# A minibinder on the acetolactate synthase small subunit

The binder covered a patch of the bacterial acetolactate synthase small subunit where a helix with a largely nonpolar face ran beside an exposed strand edge. In the starting design, the third strand of the 64-residue minibinder paired with that edge, while its two helices rested side chains against the target helix.

Target sequence: MADTLGKSELEVIKPQKREIRKGQVRKHIITVKVRNEMGVLARIATLIAGKGYNIEGLSVGETHEKGISRMTIEVIGDDIVIEQVVKQLRRLIDTLKVSDLTDVPHVERELALIKVYTPSSRARDEVLRITEIFRGKVVDVSPDTYTIEVTGDEDKINAMIELLKPFGIKEMARTGKVAMRREMSIKEEENE

Starting binder sequence: MSSKEEFKKLVKELIEAFEKNRGIYAEIVEVGDDYVVLRFSSGGEMKLNRAMFKIIKEIIEYLR

The predicted pose of the binder on its target:
């Protein structure tokens, strides 16, 4: 039976004109506004696991609204896959809003903490230079390590990690990506 | 146990929880410095990084 009803009031805010390029596999960024109920994360994870989607990353955090969390999901696939992911997420009772930000102006950030061995003064100097180039900060020191904080997009963080690998990475923690639509030209969108 | 080994153990617990409680089978197909990649019997892959440690624990608790 074809669904003749329109999309729900909690639907994704979409760009006014979006070209779907079938067959081009790329990384997509979706954000999901959810009620912060027990098991919402598990239901989303179970859906993803059961449907066979390729997920590169997932993060979640509480918002300024009581009882509401925001997830950022990175999906690998073509535009058909992303449409399916968005559709499936909208069907979950606890999802309030699903936004596909891939081709919409947005900001994205990830924070990483990287603990690197620095057993010699040369290693310390080189690690500091790399940190400065990437505009990171040393946030902890020990006799033979520096812990570095860096914030940026995935390419920046990955590039820094590759440069630090030769010194030996003792420990690393990444937050995962958060993303949010930019407010430019929002008054020109009439579909809510 | 190292933090890398601790995370890998947690991911194995997640796999067991999916199998036992939902009948969803998965295996580890790649282990990196700060991530693990799962492949589900459905054919999809999910990359889990160590930042998700707390989230994964919550998912395990709910599945049980």
């Amino acid at each position: 039976m074809a669904d003749t009803l329109g999309k729900s009031e909690l639907e994704v805010i979409k760009p006014q004109k979006r070209e779907i390029r079938k067959g081009q596999v790329r990384k997509h960024i979706i954000t999901v506004k959810v009620r912060n109920e027990m098991g919402v994360l598990a239901r989303i994870a179970t859906l993803i696991a059961g449907k066979g989607y390729n997920i590169e990353g997932l993060s979640v955090g509480e918002t300024h609204e009581k009882g509401i969390s925001r997830m950022t999901i990175e999906v690998i696939g073509d535009d058909i896959v992303i449409e399916q992911v968005v559709k499936q997420l909208r069907r979950l009772i606890d999802t309030l809003k699903v936004s596909d930000l891939t081709d919409v102006p947005h900001v994205e950030r990830e924070l990483a903490l990287i603990k690197v061995y620095t057993p010699s003064s040369r290693a310390r100097d080189e690690v500091l230079r790399i940190t400065e180039i990437f505009r990171g900060k040393v946030v902890d020191v020990s006799p033979d390590t520096y812990t570095i904080e860096v914030t940026g997009d995935e390419d920046k963080i990955n590039a820094m990690i590759e440069l630090l690998k030769p010194f030996g990475i003792k420990e690393m923690a990444r937050t995962g990506k958060v993303a949010m639509r930019r407010e430019m030209s929002i008054k020109e969108e009439e579909n809510e | 146990m190292s933090s890398k080994e601790e995370f890998k153990k947690l991911v194995k617990e997640l796999i067991e929880a999916f199998e036992k409680n939902r009948g969803i089978y998965a295996e580890i197909v790649e282990v990196g410095d700060d991530y693990v990649v799962l492949r589900f019997s459905s054919g999809g892959e999910m990359k889990l990084n160590r930042a998700m440690f707390k989230i994964i624990k919550e998912i395990i608790e709910y599945l049980r």

All structures and changes in binding described here were computed from predicted interfaces, and none was measured. Each round introduced one or more mutations into the baseline, meaning the best binder up to that point.

## The paired strand edge

Round 1 changed binder glutamate 45 to tryptophan. Located in the third strand, the glutamate had used its backbone to hydrogen-bond with target Asn54 and Ile55. The modeled complex suggested that the mutation tightened binding greatly relative to the starting design.

Trp45 kept those bonds, extended the backbone pairing to target Tyr53 and added a side-chain hydrogen bond to target Asn54. It also lay against target Asn54, Ile55, Glu56 and Ile76. The broad indole ring probably buried surface that glutamate had left open, and removing a negative charge near target Glu56 may have helped. Trp45 entered the baseline.

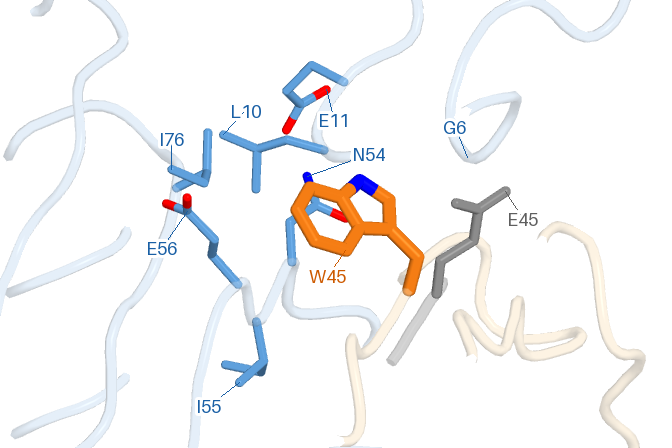
Glutamate 45 to tryptophan, with the old side chain in gray, the new one in orange, and target residues including Asn54, Ile55, Glu56 and Ile76 in blue. Only one of the repeated predictions is pictured each time, with dashes for its possible hydrogen bonds; the description keeps to bonds found in a majority of the models.

Round 2 changed the neighboring glycine 44 to asparagine. The glycine had only grazed target Gly52, Tyr53 and Asn54. Should this mutation be adopted, the prediction ran, the target would be held far more weakly. The variant could not be placed reliably on the target. A plausible reading was that the chains approached too closely here to admit an asparagine side chain, and Gly44 stayed.

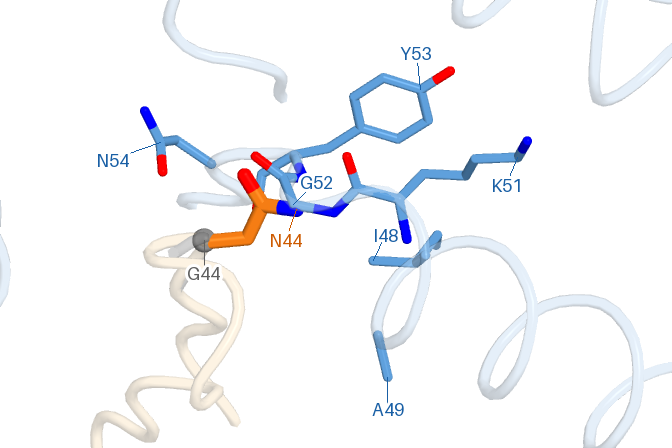
Glycine 44 to asparagine, overlaid on the baseline pose beside target Gly52, Tyr53 and Asn54.

## Around the third strand and second helix

Round 3 changed alanine 51 to aspartate, in the loop after the binder's third strand. The alanine had rested against target Thr175. If this mutation were made, binding was expected to be severely compromised. The binder shifted on the target, and Asp51 found no lasting partner. Placing a carboxylate where a methyl group had packed probably carried a cost in lost hydration. Ala51 was retained.

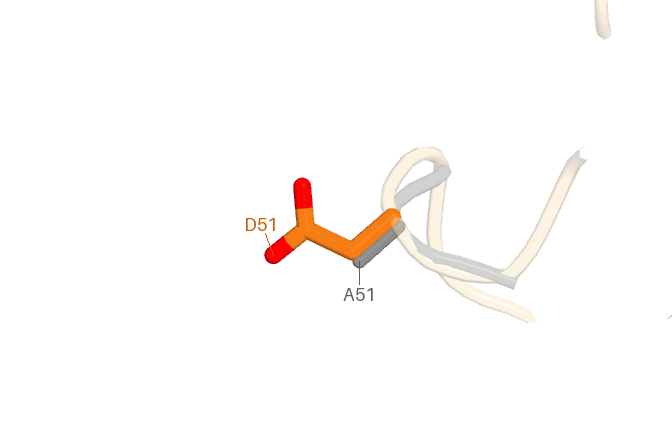
Alanine 51 to aspartate, with the earlier binder superimposed on the variant's pose.

Round 4 changed isoleucine 59 to tyrosine in the binder's second helix, where the isoleucine had nestled against target Leu41, Ala42 and Ala45. Predicted affinity for the target: much worse. No dependable complex emerged, so the tyrosine's contacts were unknown. Its long ring and polar hydroxyl may have fitted poorly between closely packed helices. The baseline kept Ile59.

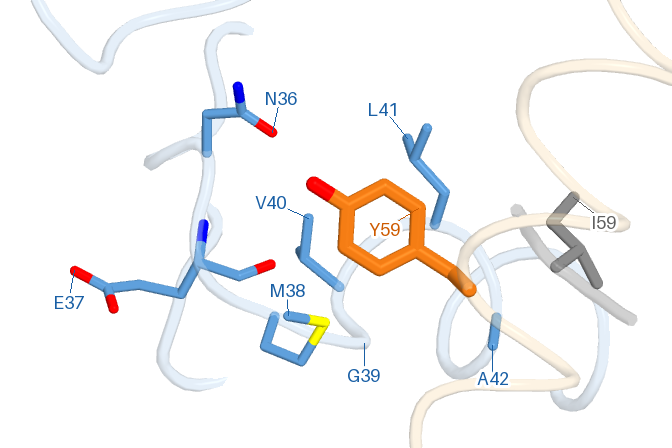
Isoleucine 59 to tyrosine, overlaid on the baseline pose near target Met38, Gly39, Leu41 and Ala42.

Round 5 changed methionine 46 to tyrosine. From the binder's third strand, the methionine had reached target Ile48 and Ile55. Once the mutation was made, the modeled interaction was badly undermined, and the binder's position became uncertain. A flexible methionine could presumably mold itself to these branched side chains in a way that a rigid ring could not. The mutation was dropped.

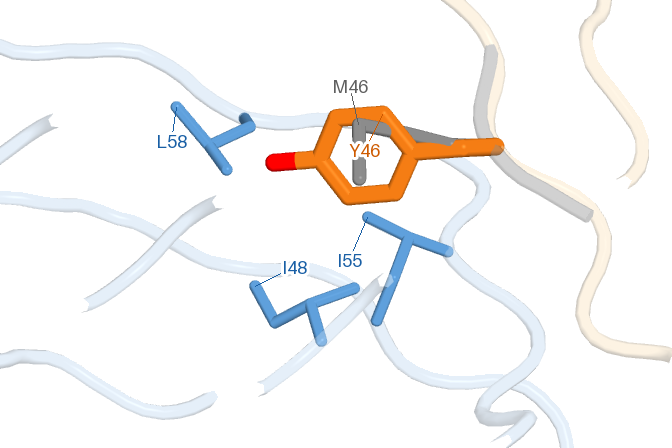
Methionine 46 to tyrosine, overlaid on the baseline pose with target Ile48, Ile55 and Leu58.

Round 6 changed tryptophan 45 to threonine. The tryptophan had bonded along the strand edge and covered target Asn54, Ile55, Glu56 and Ile76. Swapping in threonine was predicted to leave a weaker binder. Thr45 preserved the hydrogen bonds to target Tyr53, Asn54 and Ile55 but lost the packing. This pointed to the surface buried by the ring as an important part of tryptophan's advantage, and Trp45 remained.

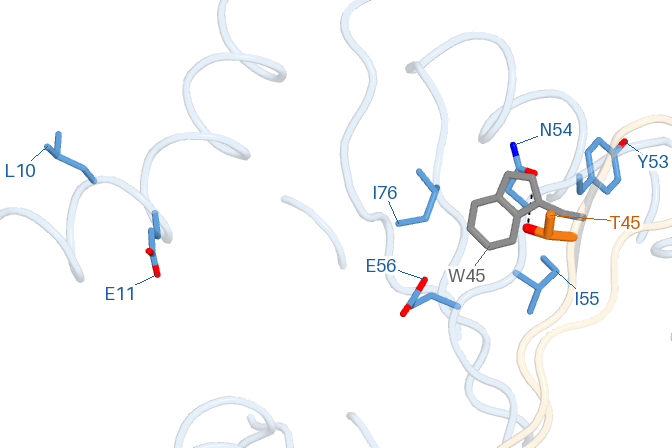
Tryptophan 45 to threonine, with target Tyr53, Asn54, Ile55, Glu56 and Ile76.

## The helix contacts and the binder's sheet

Round 7 changed phenylalanine 18 to isoleucine in the binder's first helix. The ring had lain across target Ala45, Thr46 and Ala49. The modeling suggested that the mutation loosened binding sharply against the baseline, and it gave no trustworthy arrangement of the chains. Small target side chains make a shallow surface, which the shorter, branched isoleucine probably could not cover as well. Phe18 was kept.

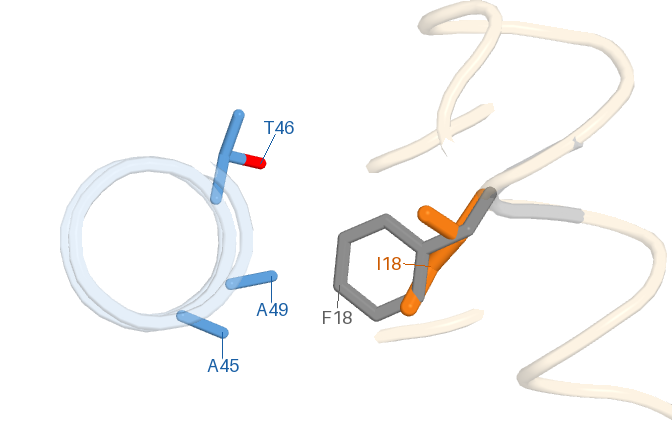
Phenylalanine 18 to isoleucine, overlaid on the baseline pose against target Ala45, Thr46 and Ala49.

Round 8 combined glutamate 30 to leucine with aspartate 33 to glycine. Glu30, in the binder's first strand, had made no persistent target contact, and Asp33, in the following loop, had only brushed target Lys165. Should the pair be adopted, the target was expected to be held much more weakly. No reliable complex resulted, and the old contacts did not explain the loss. An effect on the binder's own fold was possible. Neither mutation was kept.

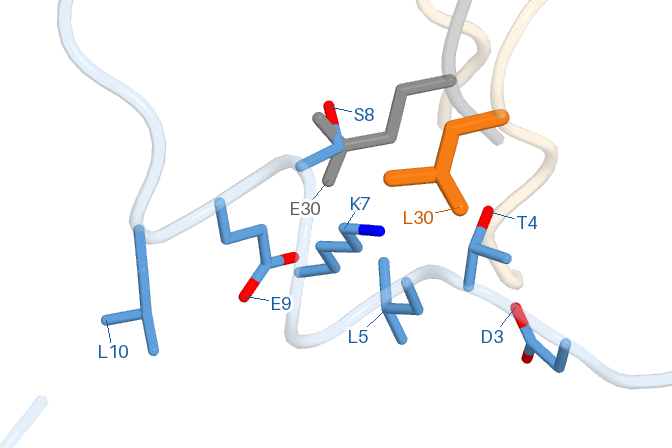
Glutamate 30 to leucine, with target residues including Leu5, Lys7, Ser8 and Leu10.

Round 9 paired arginine 39 to tyrosine with isoleucine 59 to proline. Arg39, in the binder's second strand, had lacked a regular target partner, whereas Ile59 had met target Leu41, Ala42 and Ala45. If both mutations were made, computed binding would be heavily compromised. The binder had no well-defined placement. Proline, which lacks the backbone amide hydrogen that a helix uses, was the likelier culprit, although its effect was not isolated. Both were set aside.

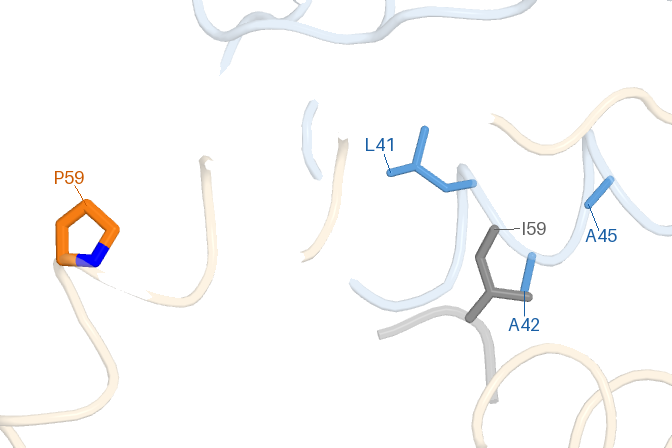
Isoleucine 59 to proline, overlaid on the baseline pose facing target Leu41, Ala42 and Ala45.

Round 10 logged tryptophan 45 to serine, replacing the ring that had spanned target Asn54 through Glu56 and reached Ile76. Predicted affinity for the target: worsened. Like threonine, serine kept the hydrogen bonds and gave up the packing. Elsewhere, binder Asp34 gained a hydrogen bond to the backbone of target Arg174, and binder Arg50 formed a salt bridge with target Glu171. These polar additions apparently did not make up for the ring, so Trp45 stayed.

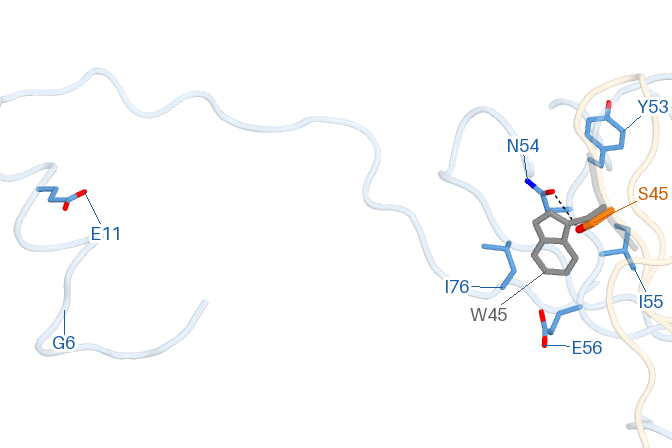
Tryptophan 45 to serine, with target Tyr53, Asn54, Ile55, Glu56 and Ile76.

Round 11 changed phenylalanine 18 to aspartate and phenylalanine 40 to asparagine. The rings, from the binder's first helix and second strand, had converged on target Ala49, with Phe18 also touching target Ala45 and Thr46. Once both mutations were made, the predicted interaction was deeply undermined, leaving no credible bound structure. Short polar side chains probably broke up the hydrophobic cluster around target Ala49, though the share of each was unknown. Both phenylalanines remained.

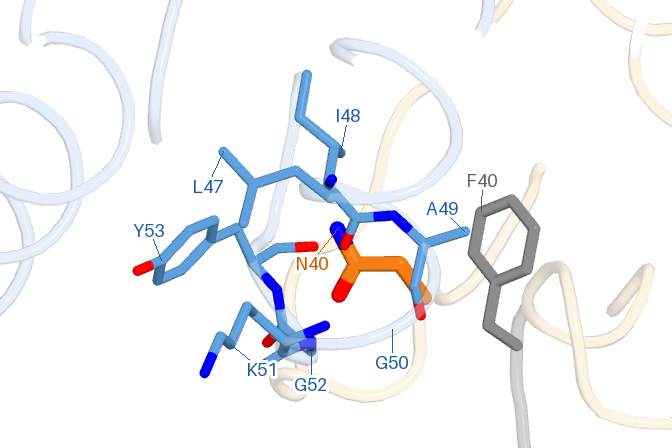
Phenylalanine 40 to asparagine, overlaid on the baseline pose near target Ile48, Ala49 and Gly50.

## The binder's loops and first strand

Round 12 changed alanine 51 to glutamate, at the loop contact with target Thr175. Swapping in glutamate left a far weaker binder in the prediction, with no settled position on the target. Together with the aspartate result, this suggested that the site tolerated negative charge or added bulk poorly, but the two explanations could not be separated. Ala51 was again retained.

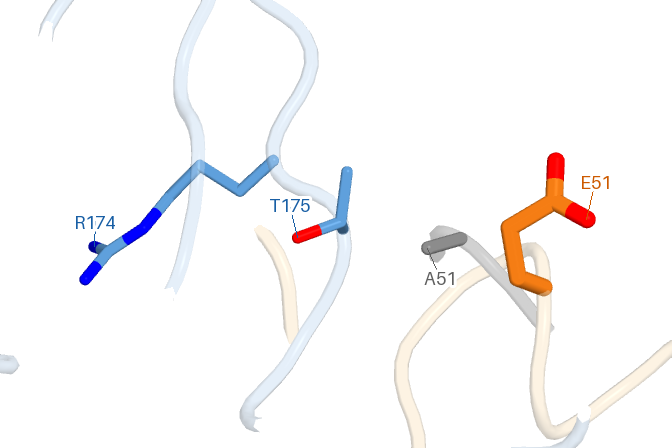
Alanine 51 to glutamate, overlaid on the baseline pose beside target Arg174 and Thr175.

Round 13 changed glutamate 30 to threonine and aspartate 33 to glutamine. Of these binder residues, Glu30 had no consistent target contact and Asp33 had skimmed target Lys165. The modeling suggested that the pair greatly loosened binding, and the complex was too uncertain to inspect. Direct contacts again offered little explanation. As in round 8, both acidic side chains had been removed, so their charge or their role in the fold may have mattered. The baseline stood.

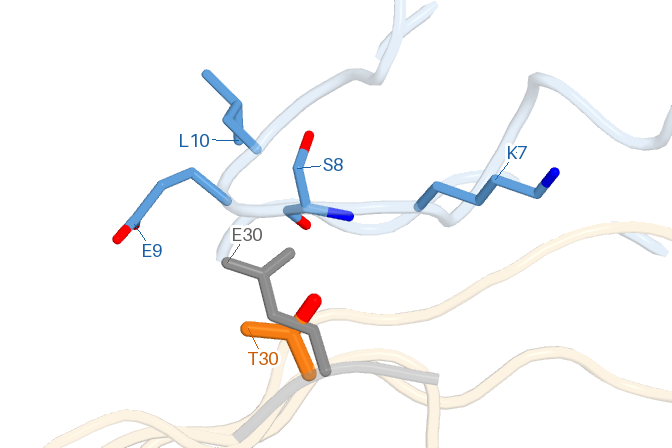
Glutamate 30 to threonine, overlaid on the baseline pose with target Lys7, Ser8, Glu9 and Leu10.

Round 14 combined isoleucine 24 to methionine with valine 29 to histidine. Ile24, in a binder loop, had leaned on target Ala49, while Val29, in the first strand, had no stable contact with the target. Should both be adopted, the computed grip on the target would be far weaker. No convincing placement was found. Methionine may have disturbed the cluster around target Ala49, or histidine the binder's own packing. Neither was carried forward.

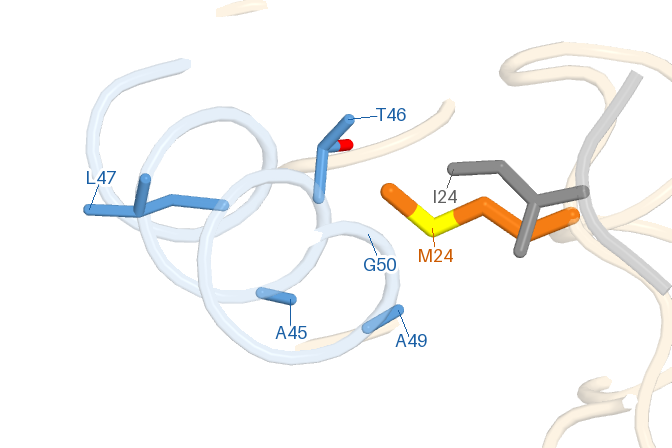
Isoleucine 24 to methionine, overlaid on the baseline pose near target Thr46, Ala49 and Gly50.

## From the third strand into the second helix

Round 15 changed asparagine 49 to arginine and glutamate 61 to lysine. Asn49, at the end of the binder's third strand, had made glancing contact with target Gly176, and Glu61, in the second helix, had no sustained target contact. If these mutations were made, the prediction indicated, binding would probably be improved.

Arg49 lay against target Arg174, bringing like charges close, while Lys61 still had no steady partner on the target. Arginines can pack together through their flat guanidinium groups and aliphatic stems, which may have outweighed the repulsion. The binder's more positive overall charge could also have contributed, so neither mutation could be credited alone. Both joined Trp45 in the baseline.

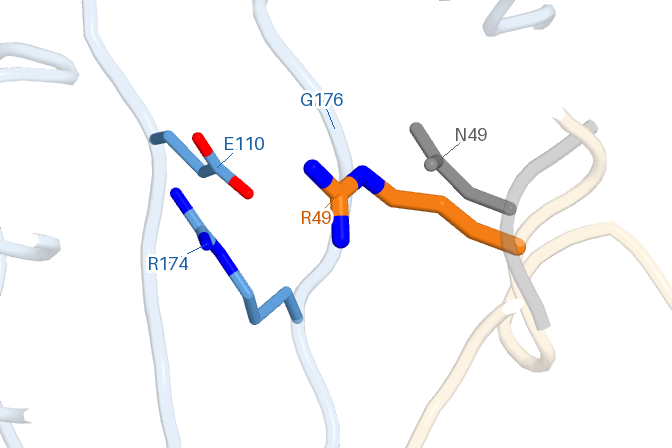
Asparagine 49 to arginine, with target Glu110, Arg174 and Gly176.

Round 16 logged tryptophan 45 to arginine and isoleucine 55 to phenylalanine. Trp45 had covered the target's strand edge and Ile76, and the binder's own Ile55, in its second helix, had touched target Val60. Predicted affinity against the new baseline: worsened.

Arg45 kept the backbone bonds but lost the packing and the side-chain hydrogen bond to target Asn54. Phe55 reached target Leu41 as well as Val60. Loss of the indole fitted the earlier results at position 45, but the phenylalanine's own effect remained unresolved. Both mutations were discarded.

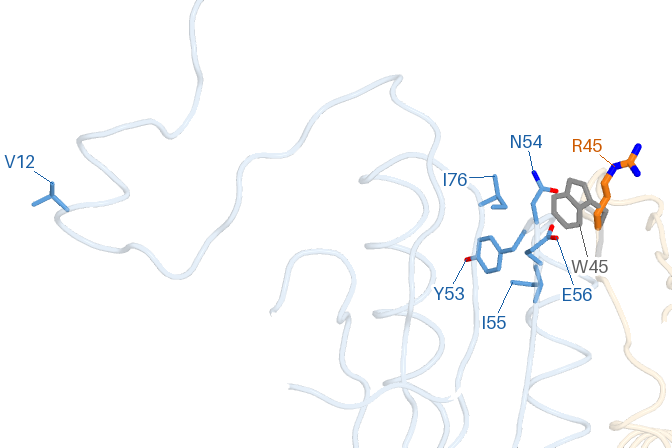
Tryptophan 45 to arginine, with target Tyr53, Asn54, Ile55, Glu56 and Ile76.

Round 17 changed methionine 52 to glutamine. From the loop before the binder's second helix, the methionine had pressed against target Leu58. Once glutamine was in place, the modeled interaction was severely undermined, and no reliable binding geometry remained. Because the two side chains are similar in length, the likely problem was a polar amide at a hydrophobic contact. Met52 was kept.

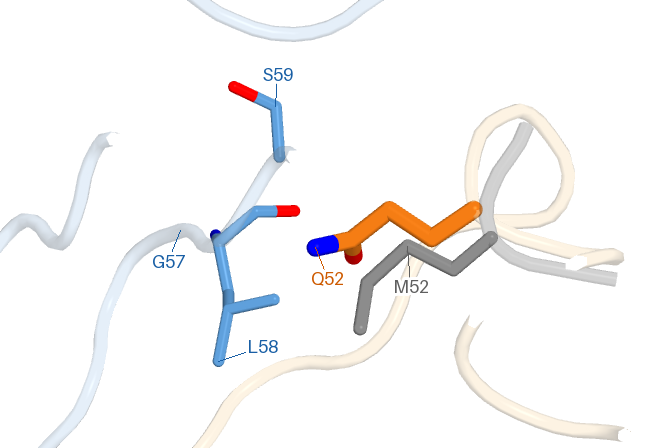
Methionine 52 to glutamine, overlaid on the baseline pose beside target Gly57, Leu58 and Ser59.

## The whole interface

The best design overall came from round 15 and carried glutamate 45 to tryptophan, asparagine 49 to arginine and glutamate 61 to lysine. Its interface was modeled with confidence, and its predicted binding was far better than that of the starting design.

Final binder sequence: MSSKEEFKKLVKELIEAFEKNRGIYAEIVEVGDDYVVLRFSSGGWMKLRRAMFKIIKEIIKYLR

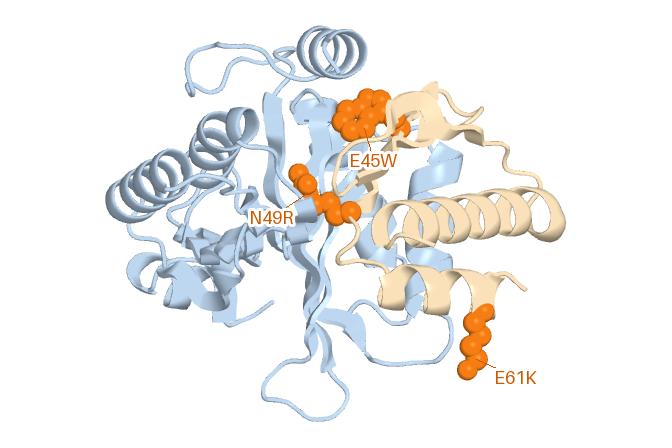
The whole final complex, with the target in pale blue, the binder in pale orange and the side chains that differ from the start as orange spheres.

The predictions favored a binder strand paired with the target backbone from Tyr53 to Ile55, with tryptophan at binder position 45 covering that edge and reaching target Ile76. Small polar residues there kept the hydrogen bonds yet fared worse. On the same binder strand, the preferred design had a glycine at 44, a flexible methionine at 46 against target Ile48 and Ile55, and a lysine at 47, never varied, in a salt bridge with target Glu56.

Around the strand, the predictions favored closely fitted nonpolar side chains. Binder Phe18, Ile24 and Phe40 surrounded target Ala49, although only Phe18 was tested alone. Binder Ile59 sat on the target helix, while binder Ala51, Met52 and Ile55 met target Thr175, Leu58 and Val60, respectively. Binder Arg49 and Lys61 were favored as a pair, even with target Arg174 close by.

In the binder, the predictions argued against asparagine in place of Gly44, tyrosine at 46 or 59, loss of the ring at 18 or 45, an acid at 51 and a polar amide at 52. They also disfavored replacing Glu30 and Asp33 together, a reminder that residues with little target contact were not necessarily free to change.